The target is the bacterial thiamine biosynthesis protein ThiS.

Target sequence: MLISVNNQPVPFTSGSSLSSLLQELQFAEKKGIAIAVNQQIVPKSTWATYTLAENDKVTIIQATQGG

Starting antibody Fv, with heavy (HC) and light (LC) chains each numbered sequentially: VH: EVQLLESGGGLVQPGGSLRLSCAASGFTFSSSAMGWVRQAPGKGLEWVSSILAGTGNTYYADSVKGRFTISRDNSKNTLYLQMNSLRAEDTAVYYCAKISQLGILPTLDYWGQGTLVTVSS VL: DIQMTQSPSSLSASVGDRVTITCRASQYDGVPVNWYQQKPGKAPKLLIYSTSSLQSGVPSRFSGSGSGTDFTLTISSLQPEDFATYYCQQRYSGRYTFGQGTKVEIK

Predicted starting complex, target first:
């Protein structure tokens, strides 16, 4: 299936979780990350069970850190 | 600076086995995904395998699946490729590569100089 | 699976020429492409990531563009050190696919 991550098209496995996406894209180890899907914040506690669908719009928000 | 040094290449008979190593330095190895890319003589680049940081999930090209095993030892900053049931078409220079998060998609941004594997009777 | 087709397979050019190399992905509208340079006997070097972003240390004469499934690497004024083979590459579902390469030779 095709989804969008920060307005970039990303091919992804249908029925997979948000946490699997973040792992595959190497965001799972990043600090200060918030996720919205279709303009709705998805709490970190639900990433492992949040199932993505065709054309979902994922927004990764990463806090700026000094140094 | 990022440095990747492959070793373990050589001449091996068809059906044989070989283990490649890649010594890494200049970055936090345990936080980085890593991969192997090969190039047969006079041919283009072919991705072989990759391994994620954290979970350690592995991915393989169809041409090597079931025969090759990627692994890592974070305490030694070393990436491995175990190659079994080798065939003549596996003859190539094997590059170790660092996979970095430069944009949204992971990117093979630093490469070693390669180690030659020759599979011949 | 994605296939990446480069055009041309090889070209001859003179120093100072403008060189354009194209890459077409077989599917997935708008997925970014990376570009690599490989000189004979050397490892590949990342030039462009995310279609148009220059890797650190890459000269500004290199540029990348594209949309849909069609992508372009441009060298605005070819230099002696640019004679090499260039590869495009796309990633999907943990897999990496390279184009067949474009060899840029001295005319």
């Amino acid at each position: 299936m095709l989804i969008s991550v920060n307005n970039q098209p990303v091919p992804f496995t249908s029925g997979s979780s948000l946490s699997s996406l973040l792992q595959e894209l190497q965001f799972a180890e990043k600090k200060g990350i918030a996720i919205a899907v279709n303009q709705q914040i998805v709490p970190k506690s639900t990433w492992a069970t949040y199932t993505l669908a065709e054309n979902d719009k994922v927004t990764i928000i990463q806090a700026t850190q000094g140094g | 600076e990022v440095q990747l040094l492959e070793s373990g290449g050589g001449l091996v008979q068809p059906g044989g086995s070989l283990r490649l190593s890649c010594a890494a330095s200049g970055f936090t190895f345990s936080s980085s995904a890593m991969g192997w890319v090969r190039q047969a003589p006079g041919k283009g680049l072919e991705w072989v395998s990759s391994i994620l940081a954290g979970t350690g999930n592995t991915y393989y090209a169809d041409s090597v699946k079931g025969r090759f095993t990627i692994s890592r030892d974070n305490s030694k900053n070393t990436l491995y490729l175990q190659m079994n049931s080798l065939r003549a078409e596996d003859t190539a220079v094997y590059y170790c590569a660092k996979i970095s998060q430069l944009g949204i998609l992971p990117t093979l941004d630093y490469w070693g100089q390669g180690t030659l594997v020759t599979v011949s009777s | 699976d994605i296939q990446m087709t480069q055009s041309p397979s090889s070209l001859s050019a003179s120093v100072g020429d403008r060189v354009t190399i194209t890459c077409r992905a077989s599917q997935y509208d708008g997925v970014p492409v990376n570009w690599y340079q490989q000189k004979p006997g050397k490892a590949p070097k990342l030039l462009i990531y995310s279609t148009s972003s220059l890797q650190s240390g890459v000269p500004s004469r290199f540029s990348g563009s594209g949309s849909g499934t069609d992508f372009t690497l441009t060298i605005s004024s070819l230099q002696p050190e640019d004679f090499a083979t260039y590869y495009c590459q796309q990633r999907y579902s943990g897999r990496y696919t390279f184009g067949q390469g474009t060899k840029v030779e001295i005319k």

All structures and effects on binding described here are computed predictions, not laboratory measurements.

## Variant 1: HC 104

The substitution is HC I104→F, in CDR-H3, where the isoleucine rests against target V5, N6 and F27. Compared with the template, initially the starting design, this variant shows a loss of predicted affinity.

The phenylalanine keeps target N6 and F27 but trades V5 for I60. Hydrogen bonds to the target rearrange: HC A53 replaces HC I99 as a partner of Q26, and HC Q101 reaches the backbone of L25. HC L105 also leaves target V10. The larger ring may unsettle this version of the loop, and the template is unchanged.

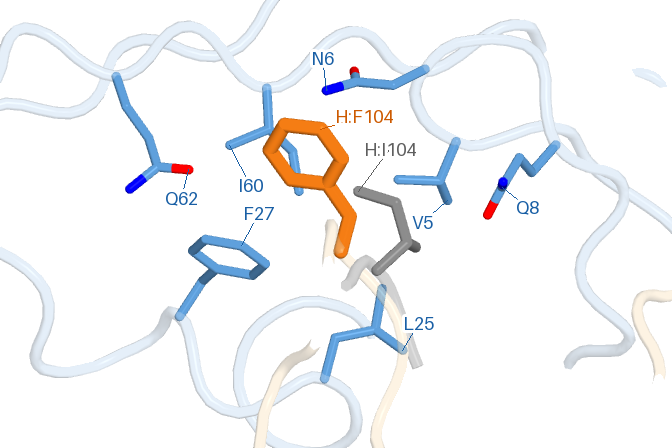
HC I104→F beside target V5, N6, F27 and I60, with the old side chain in gray, the new one in orange and target residues in blue. The close-ups each come from a single predicted structure, whose polar contacts are dashed; the text counts only contacts that most of the models share.

## Variant 2: HC 52 and 59

HC L52→I + Y59→P alters CDR-H2, where L52 lies against target Q23 and Y59 only grazes target E24. With these substitutions, the modelled interaction is undermined.

HC I52 still meets target Q23, while HC P59 has no lasting contact. Backbone hydrogen bonds from HC A33 and I99 to target Q26 disappear, although HC T55 and Q101 form new ones to target Q23 and L25. Branching near the backbone or proline's rigidity could distort the region, but their effects cannot be separated. Neither is kept.

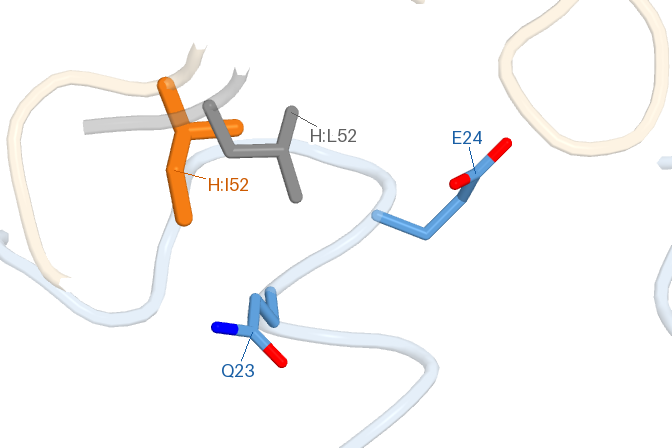
HC L52→I with target Q23 and E24.

## Variant 3: HC 100

HC S100→L replaces a small CDR-H3 residue that just brushes target Q26. According to the structural model, it sharply decreases binding.

The complex cannot be placed reliably, so there are no new contacts to interpret. The serine may occupy a tight space or help shape the loop in a way leucine cannot. It stays in the template.

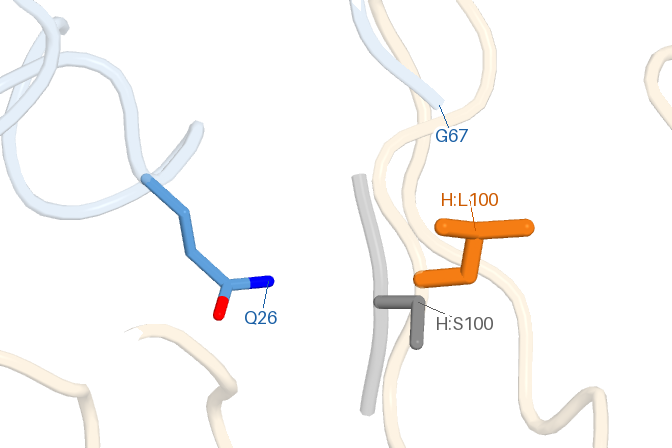
HC S100→L with target Q26 and G67.

## Variant 4: LC 31

LC V31→T changes a CDR-L1 valine seated against target P9 and P11. Its predicted effect on binding is unfavorable.

Threonine makes only glancing contact with those prolines, and a new contact between HC I104 and target Q8 does not compensate. The two side chains are similar in shape, so the likely cost is a hydroxyl replacing a methyl group against nonpolar rings. Valine is retained.

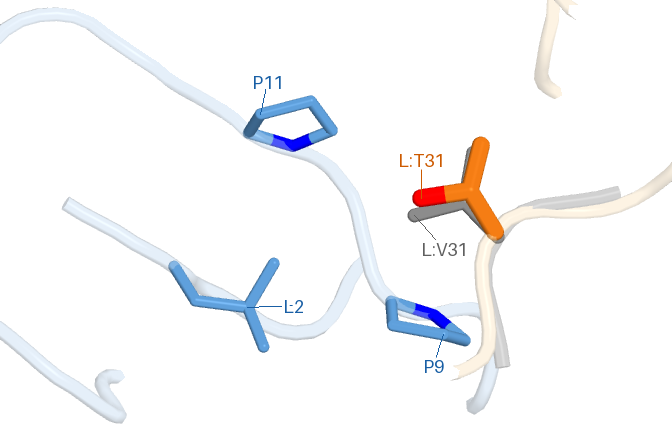
LC V31→T with target L2, P9 and P11.

## Variant 5: LC 29

LC D29→S removes a negative charge from CDR-L1, at a position in marginal contact with target L2 and P9. The prediction here is that binding is essentially flat.

Serine touches the same residues just as lightly, suggesting that the charge contributes little at this edge of the interface. The template keeps aspartate.

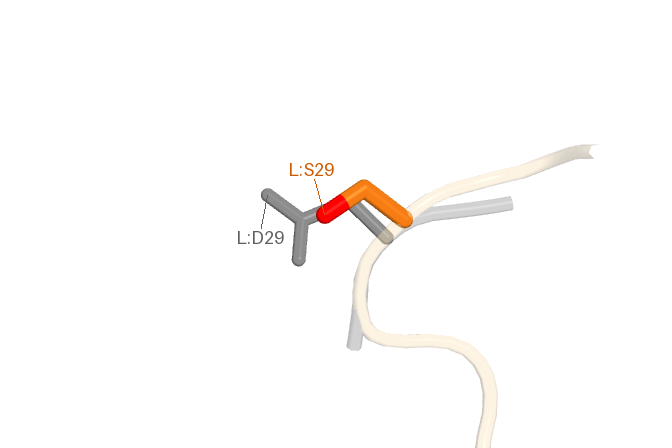
LC D29→S, with no target residue near enough to be drawn.

## Variant 6: HC 103

HC G103→N adds a side chain to a CDR-H3 position with no persistent target contact. With this modification, the binder's predicted affinity rises steeply.

The asparagine hydrogen-bonds to target Q8 through both its backbone and its side chain. Nearby, HC Q101 bonds to the backbone of target L25 and Q26, and HC L52 settles against target Q26. The HC I99 bond to target Q26 and the HC L105 contact with target V10 are lost. An amide can both donate and accept hydrogen bonds, making it a natural partner for glutamine, and replacing glycine may also steady the loop. This variant becomes the template.

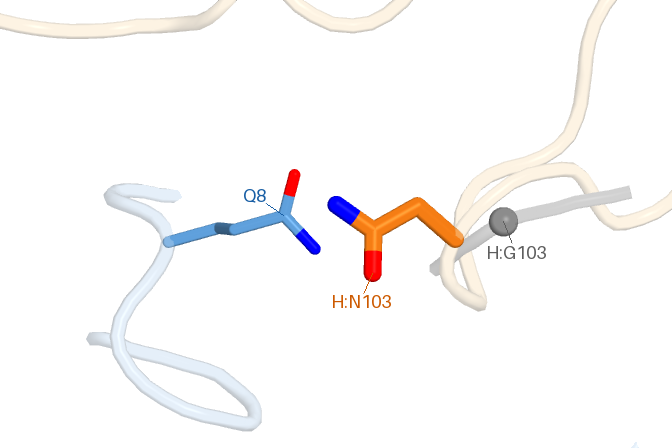
HC G103→N with target Q8.

## Variant 7: LC 93 and 94

LC S93→Q + G94→E enlarges adjacent CDR-L3 residues. In the current template, S93 skims target P11, F12, T13 and E24, and G94 lightly touches target E24. Relative to that template, the variant shows a large loss of predicted affinity.

LC Q93 only brushes target P11 and F12, while LC E94 presses against the like-charged target E24. The HC N57 hydrogen bond to target Q23 is lost, as are the contacts of HC L105 with target Q8 and LC V31 with target P9. Charge repulsion is a plausible cause, though neither substitution is tested alone. Both are dropped.

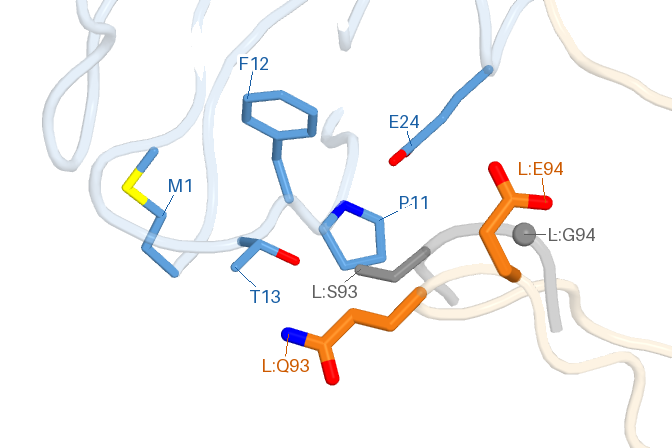
LC S93→Q + G94→E with target P11, F12, T13 and E24.

## Variant 8: LC 92

LC Y92→D replaces a CDR-L3 aromatic ring that lies against target P11. As a result, the computed interaction is reinforced.

Aspartate also sits against target P11, and no new hydrogen bond or salt bridge to the target appears, so the contacts do not explain the gain. An effect on loop shape or longer-range electrostatics is possible. The substitution joins HC N103 in the template.

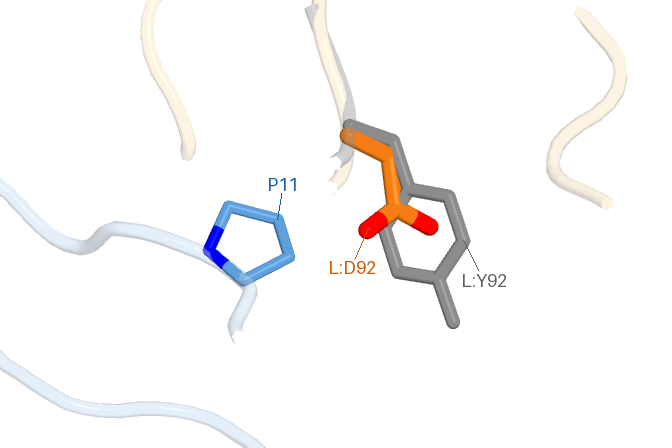
LC Y92→D with target P11.

## Variant 9: HC 103

HC N103→L replaces the asparagine that hydrogen-bonds to target Q8. The model indicates that this greatly decreases binding.

No dependable binding arrangement emerges. Leucine is roughly the size of asparagine, but its side chain cannot form hydrogen bonds, which suggests that filling the space is not enough. Asparagine remains.

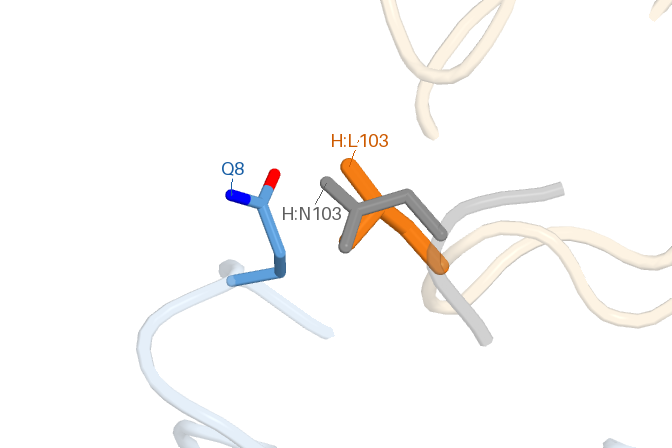
HC N103→L with target Q8.

## Variant 10: HC 56

HC G56→S changes a CDR-H2 glycine that has no regular contact with the target. Its expected effect on binding is close to nil.

Serine does not engage the target either, and the loop appears to tolerate this small addition. The template is unchanged.

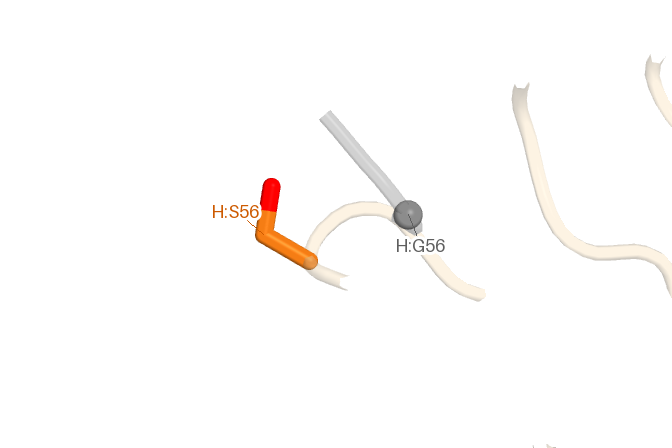
HC G56→S, with no target residue within drawing range.

## Variant 11: HC 103

HC N103→I puts a β-branched side chain in place of the asparagine bonded to target Q8. In the prediction, binding is sharply down.

As with leucine, the model finds no convincing placement for the complex. Asparagine outperforms glycine and both hydrophobic residues, which points to its hydrogen bonding as the useful feature, though backbone preferences may contribute. It is kept.

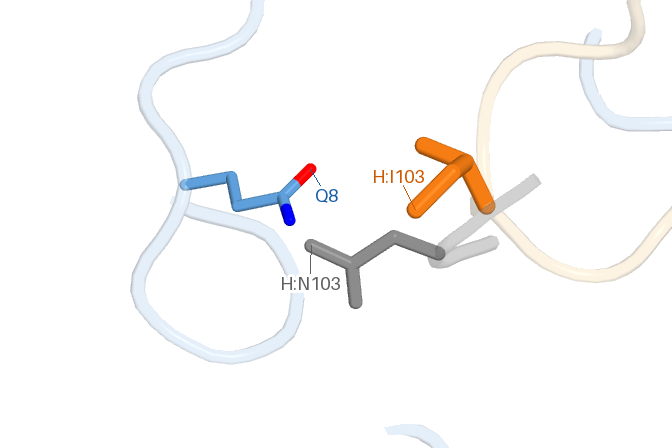
HC N103→I with target Q8.

## Variant 12: LC 92

LC D92→N converts the carboxylate lying against target P11 to a neutral amide. With this change, predicted affinity falls markedly.

Asparagine barely reaches target P11. Because it is nearly the same size as aspartate, the earlier gain over tyrosine is unlikely to come from smaller size alone. The negative charge may matter, although no charged partner is seen on the target. Aspartate stays.

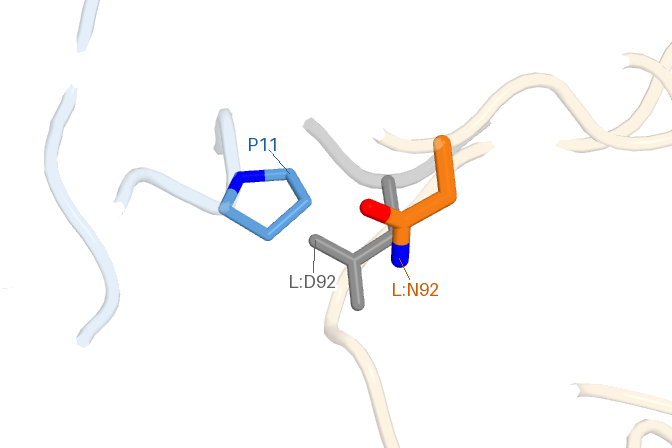
LC D92→N with target P11.

## Variant 13: HC 59 and LC 93

HC Y59→A + LC S93→M changes two peripheral residues. The tyrosine grazes target E24, and the serine skims target P11, F12, T13 and E24. Against the template, the variant carrying both shows lower predicted affinity.

HC A59 makes no stable contact, while LC M93 fits closely against target P11, F12 and T13. HC L105 gains target V10, and LC G94 forms a backbone hydrogen bond to target E24. However, HC N103 loses its hydrogen bonds to target Q8, and HC L105 leaves that residue too. Losing this anchor probably outweighs the added packing, though it cannot be traced to either substitution. Neither is carried forward.

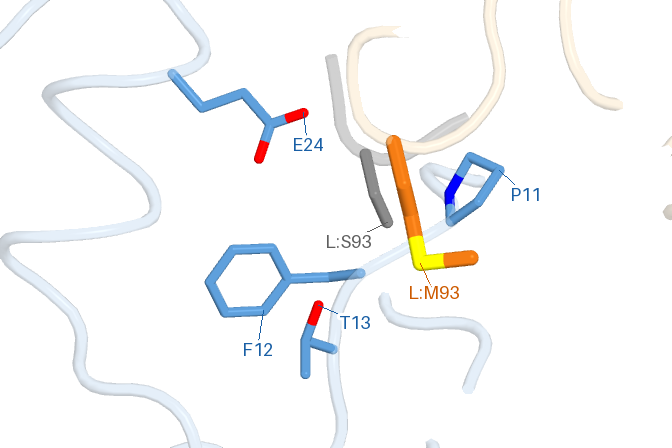
LC S93→M with target P11, F12, T13 and E24.

## Variant 14: LC 50

LC S50→Y enlarges a CDR-L2 residue that hydrogen-bonds to target Q8. Under this substitution, the modelled interaction is severely weakened.

Tyrosine still bonds to target Q8 and now lies against it, and HC L105 gains target V10. But HC N103 loses its backbone bond to target Q8, and HC Q101 lets go of target Q26. The ring likely crowds a site shared with CDR-H3, so the template keeps serine.

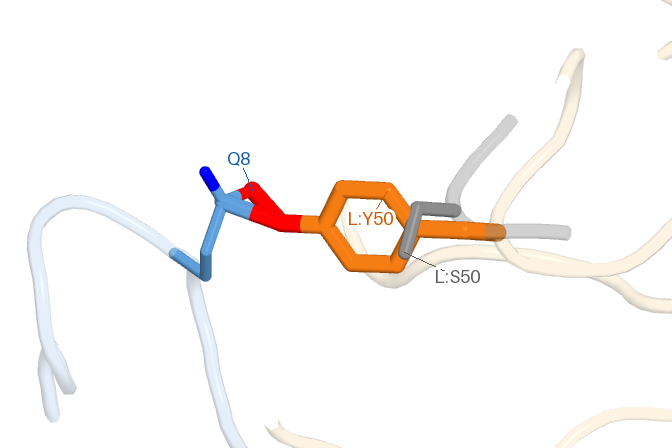
LC S50→Y with target Q8.

## Variant 15: HC 104 and 107

HC I104→F + T107→V changes two CDR-H3 residues. I104 rests against target V5, N6 and F27, whereas T107 has no sustained target contact. According to the model, the pair increases binding.

HC F104 again trades target V5 for I60, but this time HC L105 picks up target V5 and V10. HC Q101 gives up its packing on target Q26 and a hydrogen bond to target K30. HC V107 stays clear of the target.

Broader hydrophobic coverage may explain the gain. Phenylalanine alone is unfavorable in the starting design, so the difference could come from HC V107, from the intervening HC N103 and LC D92, or from their combination. Both substitutions enter the template.

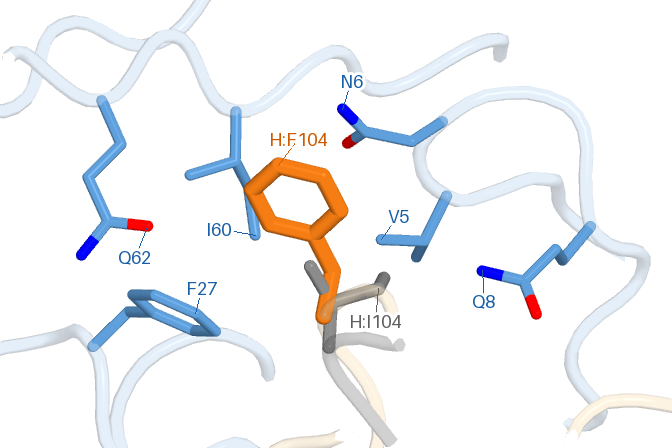
HC I104→F with target V5, N6, F27 and I60.

## Variant 16: HC 106

HC P106→L replaces a CDR-H3 proline nestled against target L25. Its computed effect on binding is strongly unfavorable.

Leucine meets target E24 instead. HC A33 and L52 stop packing against target Q26, and HC Q101 leaves target F27. Some contacts are gained, including a backbone bond from HC A33 to target Q26 and packing of HC F104 on target V5. Proline probably holds the loop in a shape that serves its neighbors, and it is retained.

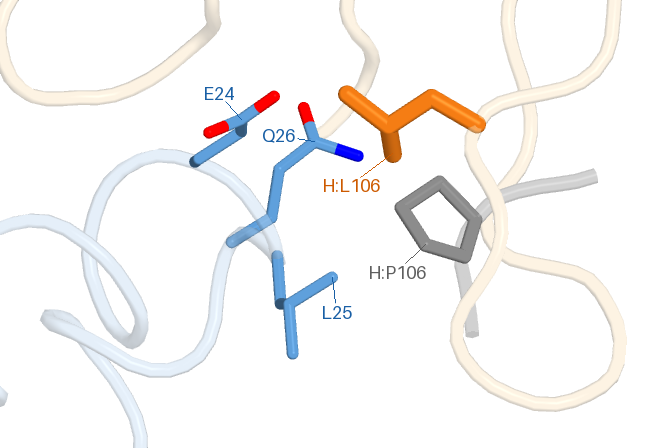
HC P106→L with target E24, L25 and Q26.

## The resulting design

The best design is variant 15, carrying HC G103→N + I104→F + T107→V and LC Y92→D. It is predicted to bind far better than the starting design, with a confidently modelled interface.

Final sequence: VH: EVQLLESGGGLVQPGGSLRLSCAASGFTFSSSAMGWVRQAPGKGLEWVSSILAGTGNTYYADSVKGRFTISRDNSKNTLYLQMNSLRAEDTAVYYCAKISQLNFLPVLDYWGQGTLVTVSS VL: DIQMTQSPSSLSASVGDRVTITCRASQYDGVPVNWYQQKPGKAPKLLIYSTSSLQSGVPSRFSGSGSGTDFTLTISSLQPEDFATYYCQQRDSGRYTFGQGTKVEIK

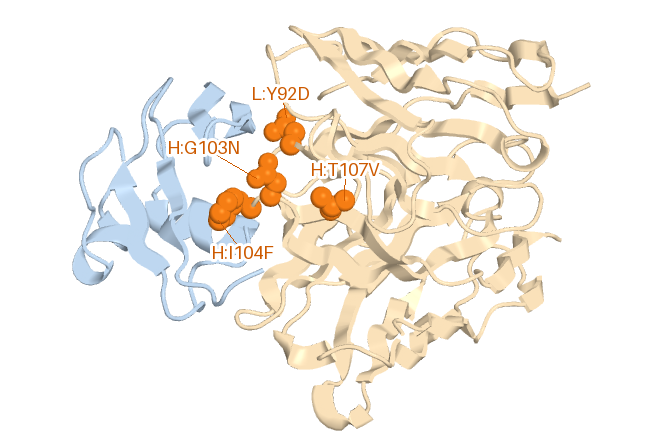
The final complex, with the target in pale blue, the binder in pale orange and side chains that differ from the start as orange spheres.

## What ThiS wants from a binder

The predictions favor compact polar partners around target Q8: asparagine at HC 103 and serine at LC 50. Hydrophobic residues at the first position and tyrosine at the second are heavily penalized, and extra packing elsewhere does not rescue variants that disturb these hydrogen bonds.

Beside this anchor, the favored design offers a nonpolar surface. HC F104 covers target N6, F27 and I60, HC L105 covers target V5, Q8, V10 and L25, and HC P106 meets target L25. The phenylalanine's support is conditional, since it improves the prediction only alongside HC V107 in the later template. HC 100 is best left as serine and HC 106 as proline.

Along the target strand containing P9 and P11, the models prefer nonpolar valine at LC 31, accompanied by LC Y28 against target L2 and P11. LC 92 is the exception, favoring aspartate over tyrosine and asparagine for reasons the contacts do not reveal.

Target Q23 to Q26 supplies the remaining anchors. HC T55 meets Q23, HC A33, L52 and A53 gather around Q26, HC Q101 bonds to the backbone of L25, and LC R91 forms a salt bridge with E24. The predictions thus support a positive charge facing target E24 and, more tentatively, argue against an acidic residue at LC 94. Serine at LC 29 or HC 56 is tolerated but brings no predicted benefit.